# Shaping a nanobody against toxin YoeB

An aspartate on a loop of the bacterial toxin YoeB places a negative charge right beside a patch of leucines and isoleucines. That surface is the target of the 126-residue nanobody examined here.

Target sequence: MKISFLEDGWHDYLYWQTQDKKTLKRINQIIKDIQRNPFDGIGKPEPLKFDLSGLWSRRINQEHRLIYQVLDNEIIIIQCRYHY

Starting binder: QVQLVESGGGLVQAGDSLRLSCAASGRTYRIYNMAWFRQAPGKEREFVAAIQLITTATYYADSVRGRFTISKDNAKNTVNLRMNSLKSEDTAIYYCAASPKLGISDYSDLSNWDYWGQGTQVTVSS

All structures and binding effects described here are computed predictions, and none has been measured. Residues are numbered sequentially along each chain, not by an antibody scheme.

At the start, the binder's first recognition loop, CDR1, lies against the target around Asp8, while CDR2 and CDR3 meet target Asp51, Leu52 and their nonpolar neighbours. Each trial mutates the parent sequence, meaning the best design so far, and is compared with it. Mutations carry forward only when they improve on it.

## Trial 1: T56G

Problem: Does the T56G variant retain less affinity for the target than the parent sequence?

Solution: No, its predicted affinity is about the same. Neither threonine nor glycine at this CDR2 position makes lasting contact with YoeB, which may explain why the side chain is dispensable. The parent sequence stands.

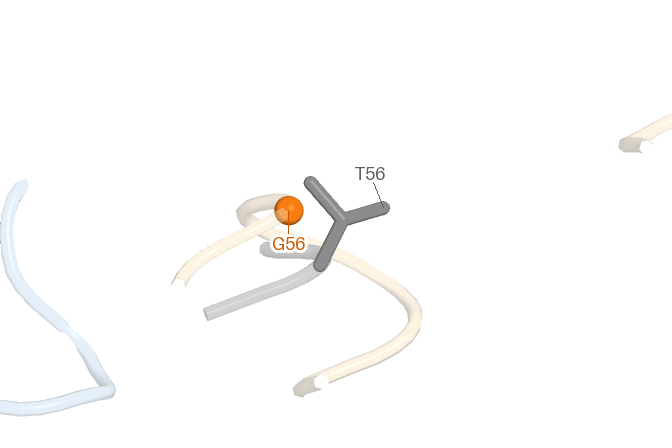
T56G, with no target residue near enough to draw; close-ups show the old side chain in gray, the new in orange and target residues in blue. Each close-up shows one of several predicted models, with close polar atoms joined by dashes; the text goes by what most predictions agree on, which may be fewer bonds.

## Trial 2: Y29I and T55D

Problem: Do Y29I and T55D leave binding unchanged?

Solution: No, predicted binding drops sharply, and the variant cannot be placed reliably on the target. In the parent sequence, Tyr29 rests against target Asp8 and His11, while Thr55 hydrogen-bonds to the backbone of target Asp51 and touches Leu52 and Leu55. A new carboxylate beside that acidic and oily surface is plausibly costly, but the effects of the two mutations cannot be separated. Both are dropped.

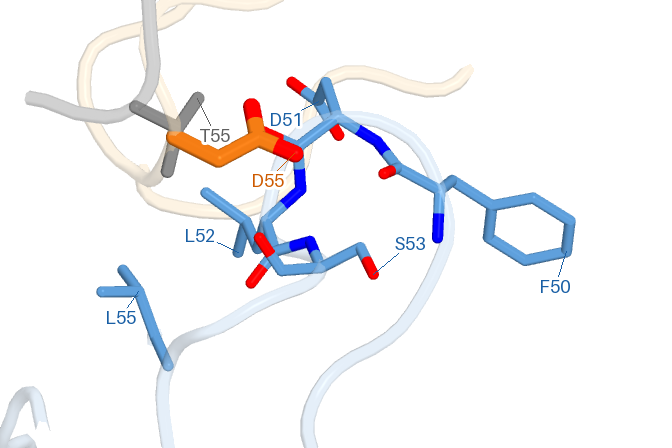
T55D overlaid on the parent's pose, with target Asp51, Leu52 and Leu55.

## Trial 3: G103A and Y107K

Problem: Do G103A and Y107K make the binder–target association less stable?

Solution: No, the modelled association becomes more stable. In CDR3, Gly103 only grazes target Asp51 and Leu52, whereas alanine sets a methyl group against Leu52. Lys107 replaces the tyrosine's hydrogen bond to target Asp51 with a salt bridge, and binder Arg30 gains contact with target Asp8. Better packing, charge pairing or both may be responsible. This variant becomes the parent sequence.

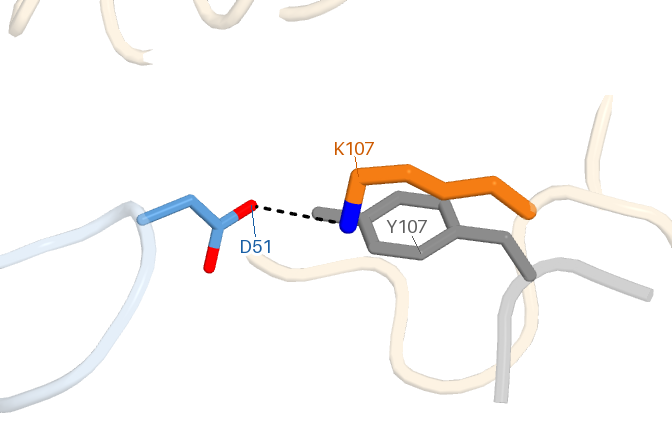
Y107K beside target Asp51.

## Trial 4: I54T

Problem: Is binding preserved, improved or reduced following I54T?

Solution: Reduced, according to the prediction. Ile54 in CDR2 lies against target Leu55 and Ile78, but the smaller, more polar threonine keeps only Ile78. Binder Arg30 also trades its contact with target Asp8 for a hydrogen bond to Gln79. Poorer coverage of the hydrophobic patch is the likely cost, and Ile54 stays.

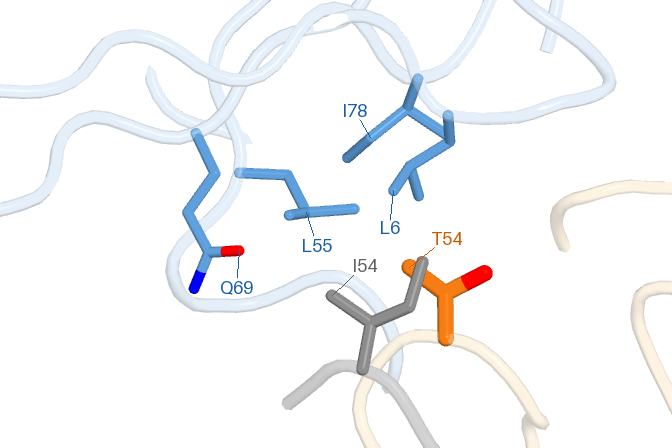
I54T among target Leu6, Leu55, Gln69 and Ile78.

## Trial 5: R30H

Problem: Should R30H go into the affinity-maturation round?

Solution: Yes; it is predicted to boost binding. In the parent sequence, Arg30 of CDR1 simply leans on target Asp8, whereas histidine forms a hydrogen bond with it. The shorter, less flexible side chain may present its donor better to this helix residue. His30 joins the parent sequence.

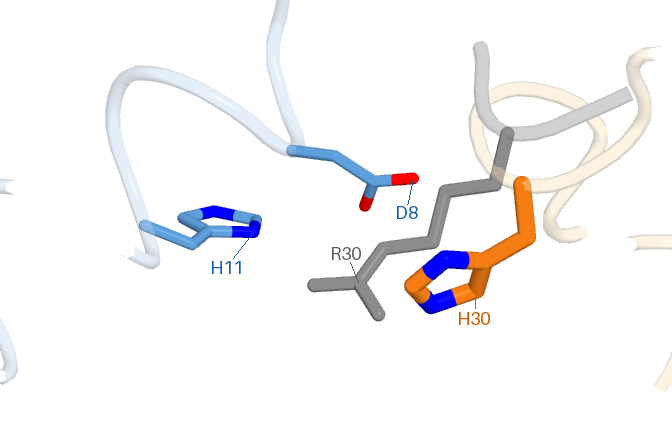
R30H with target Asp8 and His11.

## Trial 6: Y29A and A103I

Problem: Does the variant with Y29A and A103I retain less affinity than the parent sequence?

Solution: Yes, it is predicted to retain less. Binder position 29 still touches target Glu7, position 103 still touches target Leu52, and binder Tyr32 even gains packing against target Asp8. These contacts do not explain the decline or show which mutation causes it. Neither is kept.

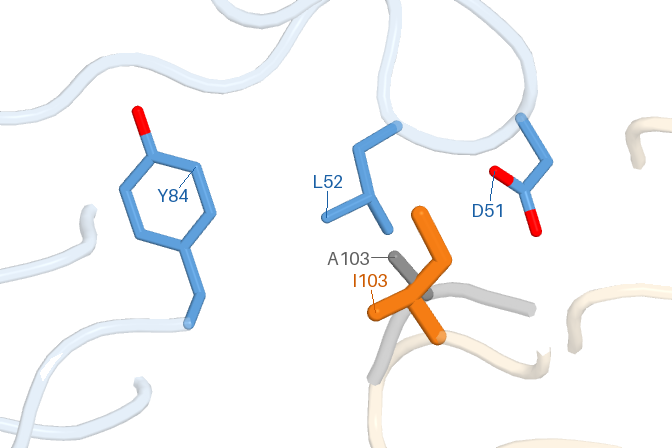
A103I with target Asp51, Leu52 and Tyr84.

## Trial 7: Y29W, Y32M and L102Y

Problem: Do Y29W, Y32M and L102Y leave binding unchanged?

Solution: No, computed binding falls steeply, and no trustworthy arrangement of the complex emerges. In the parent sequence, Tyr29 touches target Glu7, Tyr32 hydrogen-bonds to target Asp8, and Leu102 sits against target Leu52. Methionine lacks the hydroxyl for that hydrogen bond, and tyrosine may be too bulky at 102, though neither idea is tested alone. All three mutations are discarded.

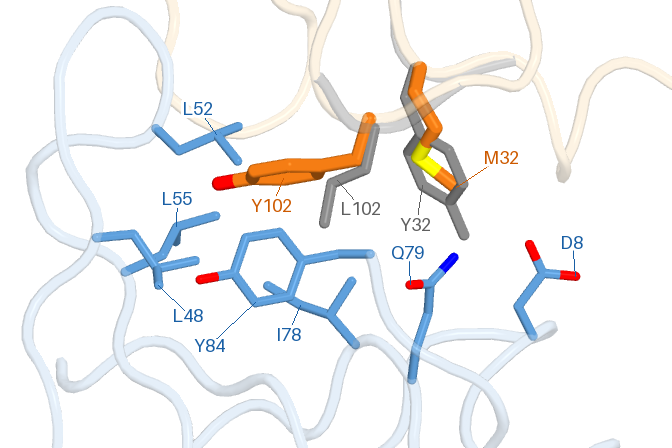
L102Y and Y32M overlaid on the parent's pose, with target residues including Asp8, Leu52, Ile78 and Tyr84.

## Trial 8: A57L

Problem: Does A57L make the association less stable?

Solution: No, predicted stability is about the same. Alanine and leucine at this CDR2 position both rest against target Asp51. The extra hydrocarbon finds no new partner and probably has little to gain from a charged neighbour. Ala57 remains.

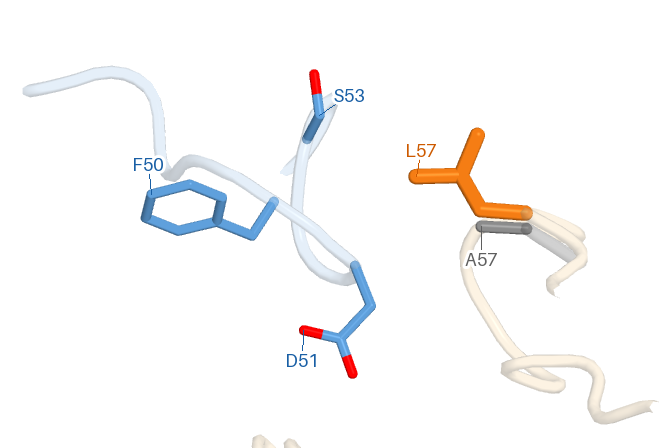
A57L near target Phe50, Asp51 and Ser53.

## Trial 9: L110E

Problem: Is binding preserved, improved or reduced following L110E?

Solution: Preserved, as modelled. Position 110 in CDR3 has no settled contact with the target as either leucine or glutamate. Elsewhere, binder Tyr59 loses its packing on target Asp51 and its hydrogen bond to that residue's backbone, with no evident penalty. The parent sequence is unchanged.

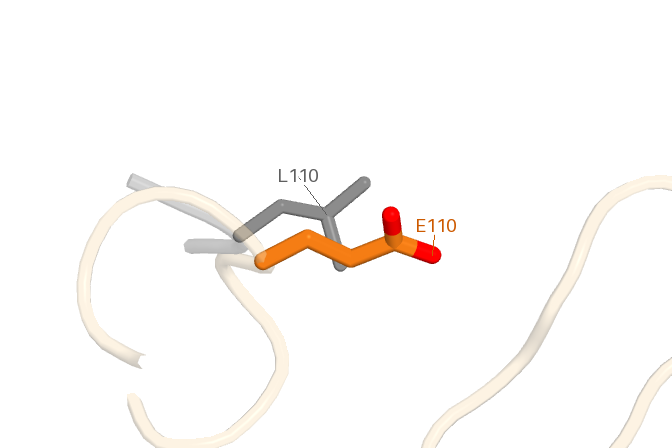
L110E, with no target residue close enough to show.

## Trial 10: N112S

Problem: Should N112S go into the affinity-maturation round?

Solution: Optional; predicted binding seems unaffected. One small polar side chain replaces another in CDR3, and neither engages YoeB consistently. The parent sequence keeps Asn112.

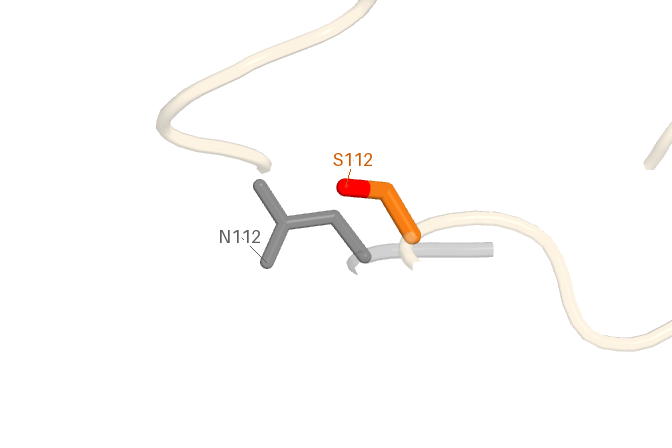
N112S, with no target residue in drawing range.

## Trial 11: Y29W, T56G and Y59L

Problem: Does the variant with Y29W, T56G and Y59L retain less affinity than the parent sequence?

Solution: No, it is predicted to hold more. Binder Trp29 lies against target Glu7 as tyrosine does, Gly56 stays out of contact, and Leu59 gives up the tyrosine's packing and backbone hydrogen bond at target Asp51. Elsewhere, binder Tyr32 gains packing on target Asp8 and Ile78, and binder Leu102 reaches target Ile67. Meanwhile, binder Ile54 leaves target Ile78, and binder Ala103 leaves target Leu52.

The interface may be settling into a better overall fit, but no single mutation can take the credit. All three enter the parent sequence.

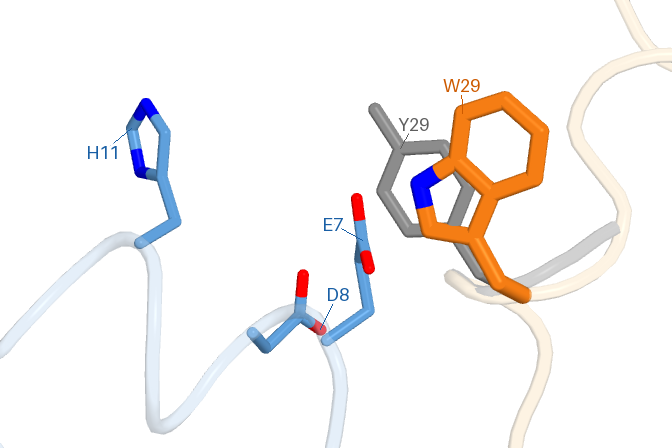
Y29W with target Glu7, Asp8 and His11.

## Trial 12: L102Q

Problem: Does L102Q leave binding unchanged?

Solution: No, predicted binding goes far down, and the binder's position becomes uncertain. Leu102 in CDR3 nestles against target Leu52 and Ile67. Glutamine is similar in size, but its amide would probably have to shed water against side chains that offer no hydrogen bonds in return. Leu102 is retained.

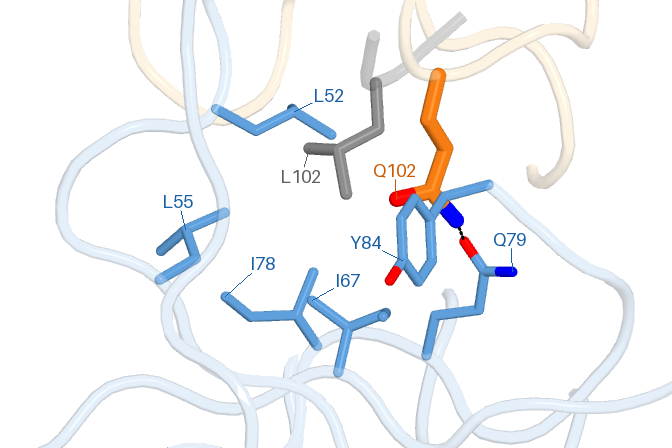
L102Q among target Leu52, Leu55, Ile67, Ile78, Gln79 and Tyr84.

## Trial 13: L110E

Problem: Does L110E, applied to the current parent sequence, make the association less stable?

Solution: No, computed stability is again about the same. Neither side chain at 110 holds on to the target. Binder Leu102 loses its touch on target Ile67, which suggests that this particular contact matters less than having a leucine there. The mutation is not adopted.

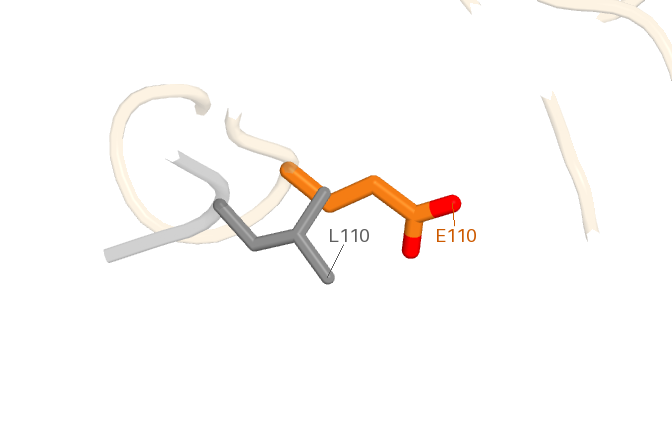
L110E in the current parent sequence, with no target residue near enough to draw.

## Trial 14: L102E

Problem: Is binding preserved, improved or reduced following L102E?

Solution: Greatly reduced in the prediction, with no dependable bound structure. Glutamate would put a full charge where leucine meets target Leu52 and Ile67. Since neutral glutamine also fares badly, the likely trouble is polarity in a nonpolar site, beyond charge alone. Leu102 stays.

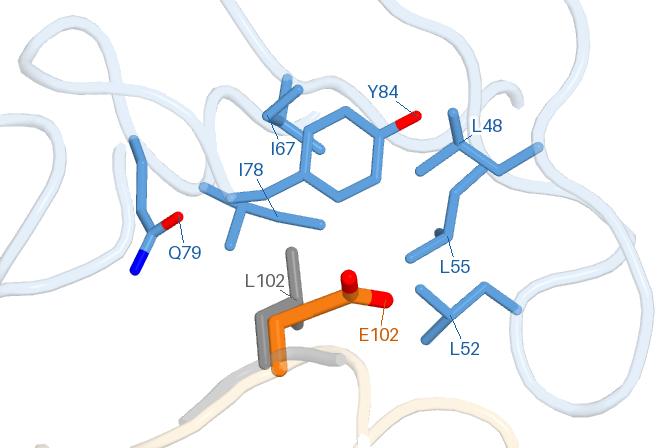
L102E overlaid on the parent's pose, with target residues including Leu48, Leu52, Leu55 and Ile67.

## Trial 15: P100T, L110E and N112S

Problem: Should P100T, L110E and N112S go into the affinity-maturation round?

Solution: Optional; binding is expected to stay much the same. None of these CDR3 positions has a persistent target contact before or after, and even losing the rigid proline seems tolerated in this combination. The parent sequence stands.

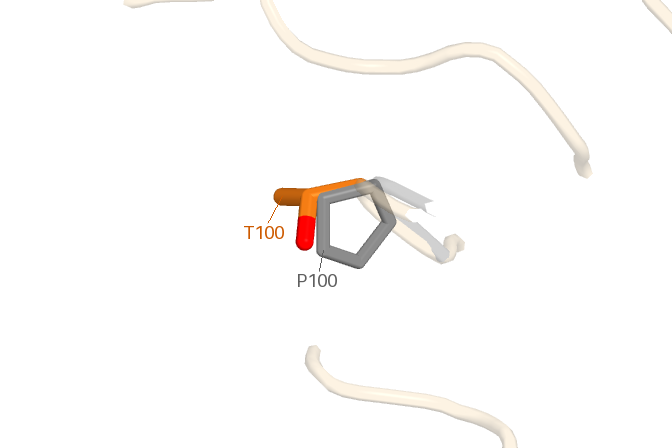
P100T, with no target residue close enough to appear.

## Trial 16: D109N

Problem: Does the D109N variant retain less affinity than the parent sequence?

Solution: No, its modelled affinity is about the same. The mutation removes a negative charge from CDR3 while keeping the shape, but neither residue has a regular partner on YoeB. Asp109 remains.

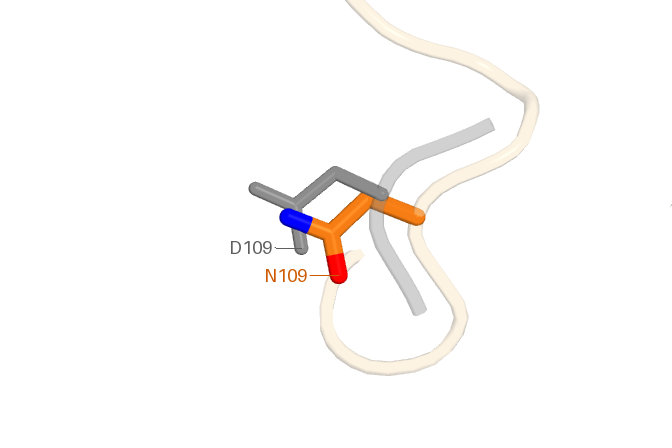
D109N, with no target residue within drawing distance.

## Trial 17: I54A and A57M

Problem: Do I54A and A57M leave binding unchanged?

Solution: No, predicted binding goes down by a wide margin. Binder Ile54 presses on target Leu55, whereas alanine only brushes Leu55 and Gln69. Binder Met57 keeps the contact that Ala57 makes with target Asp51. Lost hydrophobic packing at 54 is the likelier cause, given the results for I54T and A57L, although methionine is not tested alone. Both mutations are dropped.

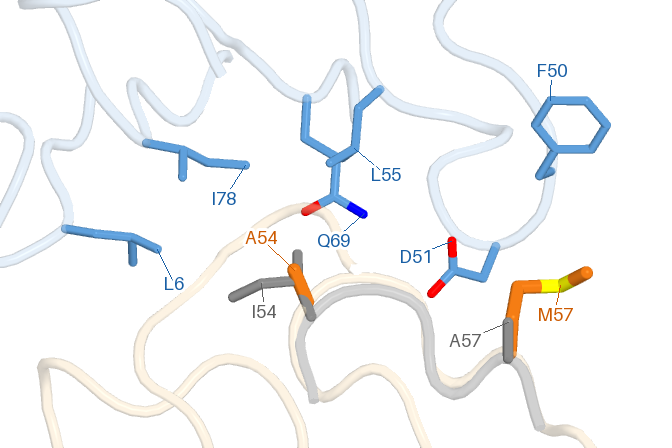
I54A and A57M with target residues including Asp51, Leu55, Gln69 and Ile78.

## Trial 18: T55V and K107Y

Problem: Do T55V and K107Y make the association less stable?

Solution: Yes, the modelled association becomes far less stable. Binder Val55 still touches target Leu55, but it lacks the hydroxyl to bond with the backbone of target Asp51 and also loses Leu52. Binder Tyr107 offers target Asp51 a hydrogen bond and packing in place of a salt bridge. Binder Gln52 and Ile54 also lose contact with target Asp51 and Leu55, respectively. Both mutations plausibly loosen the hold on the same target loop, and neither is kept.

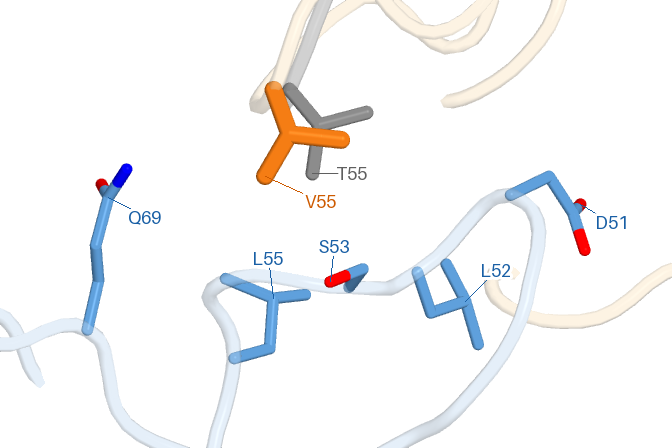
T55V with target Asp51, Leu52, Ser53, Leu55 and Gln69.

## What YoeB wants from a binder

The best design overall comes from trial 11 and carries Y29W, R30H, T56G, Y59L, G103A and Y107K. It is predicted to bind far better than the starting nanobody, and its interface is modelled with confidence.

Final binder: QVQLVESGGGLVQAGDSLRLSCAASGRTWHIYNMAWFRQAPGKEREFVAAIQLITGATLYADSVRGRFTISKDNAKNTVNLRMNSLKSEDTAIYYCAASPKLAISDKSDLSNWDYWGQGTQVTVSS

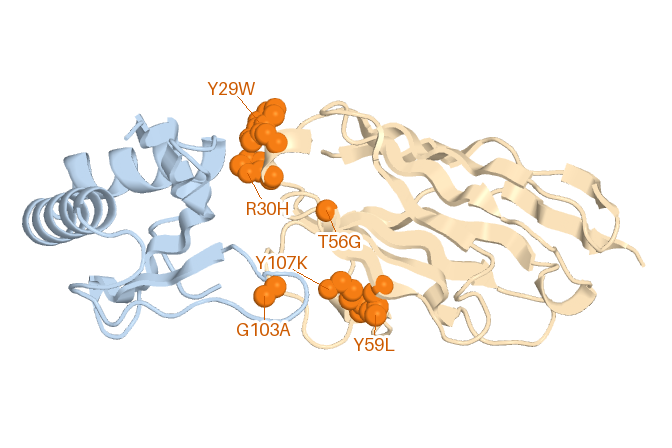
The final complex, with the target in pale blue, the binder in pale orange and side chains that differ from the start as orange spheres.

The predictions favor substantial aliphatic side chains over the hydrophobic patch: binder Leu102 against target Leu52 and Ile67, and binder Ile54 against target Leu55. Single mutations support both choices. Nearby, binder Ala103 rests on target Tyr84.

Around target Asp51, they favor a hydroxyl for its backbone from binder Thr55 and a positive charge for its carboxylate from binder Lys107, although this evidence comes from paired mutations. Binder Gln52 and Ala57 add packing there.

At the target helix, they favor hydrogen bonds to Asp8 from the ring side chains of binder His30 and Tyr32. Binder Trp29 lies against target Glu7, but its own contribution is unresolved.

The changes to avoid, by these predictions, are polar residues at binder position 102, smaller ones at 54, and combinations that remove Thr55 or Tyr32. The substitutions tried at 100, 109, 110 and 112, which have no lasting contact with the target, make little predicted difference.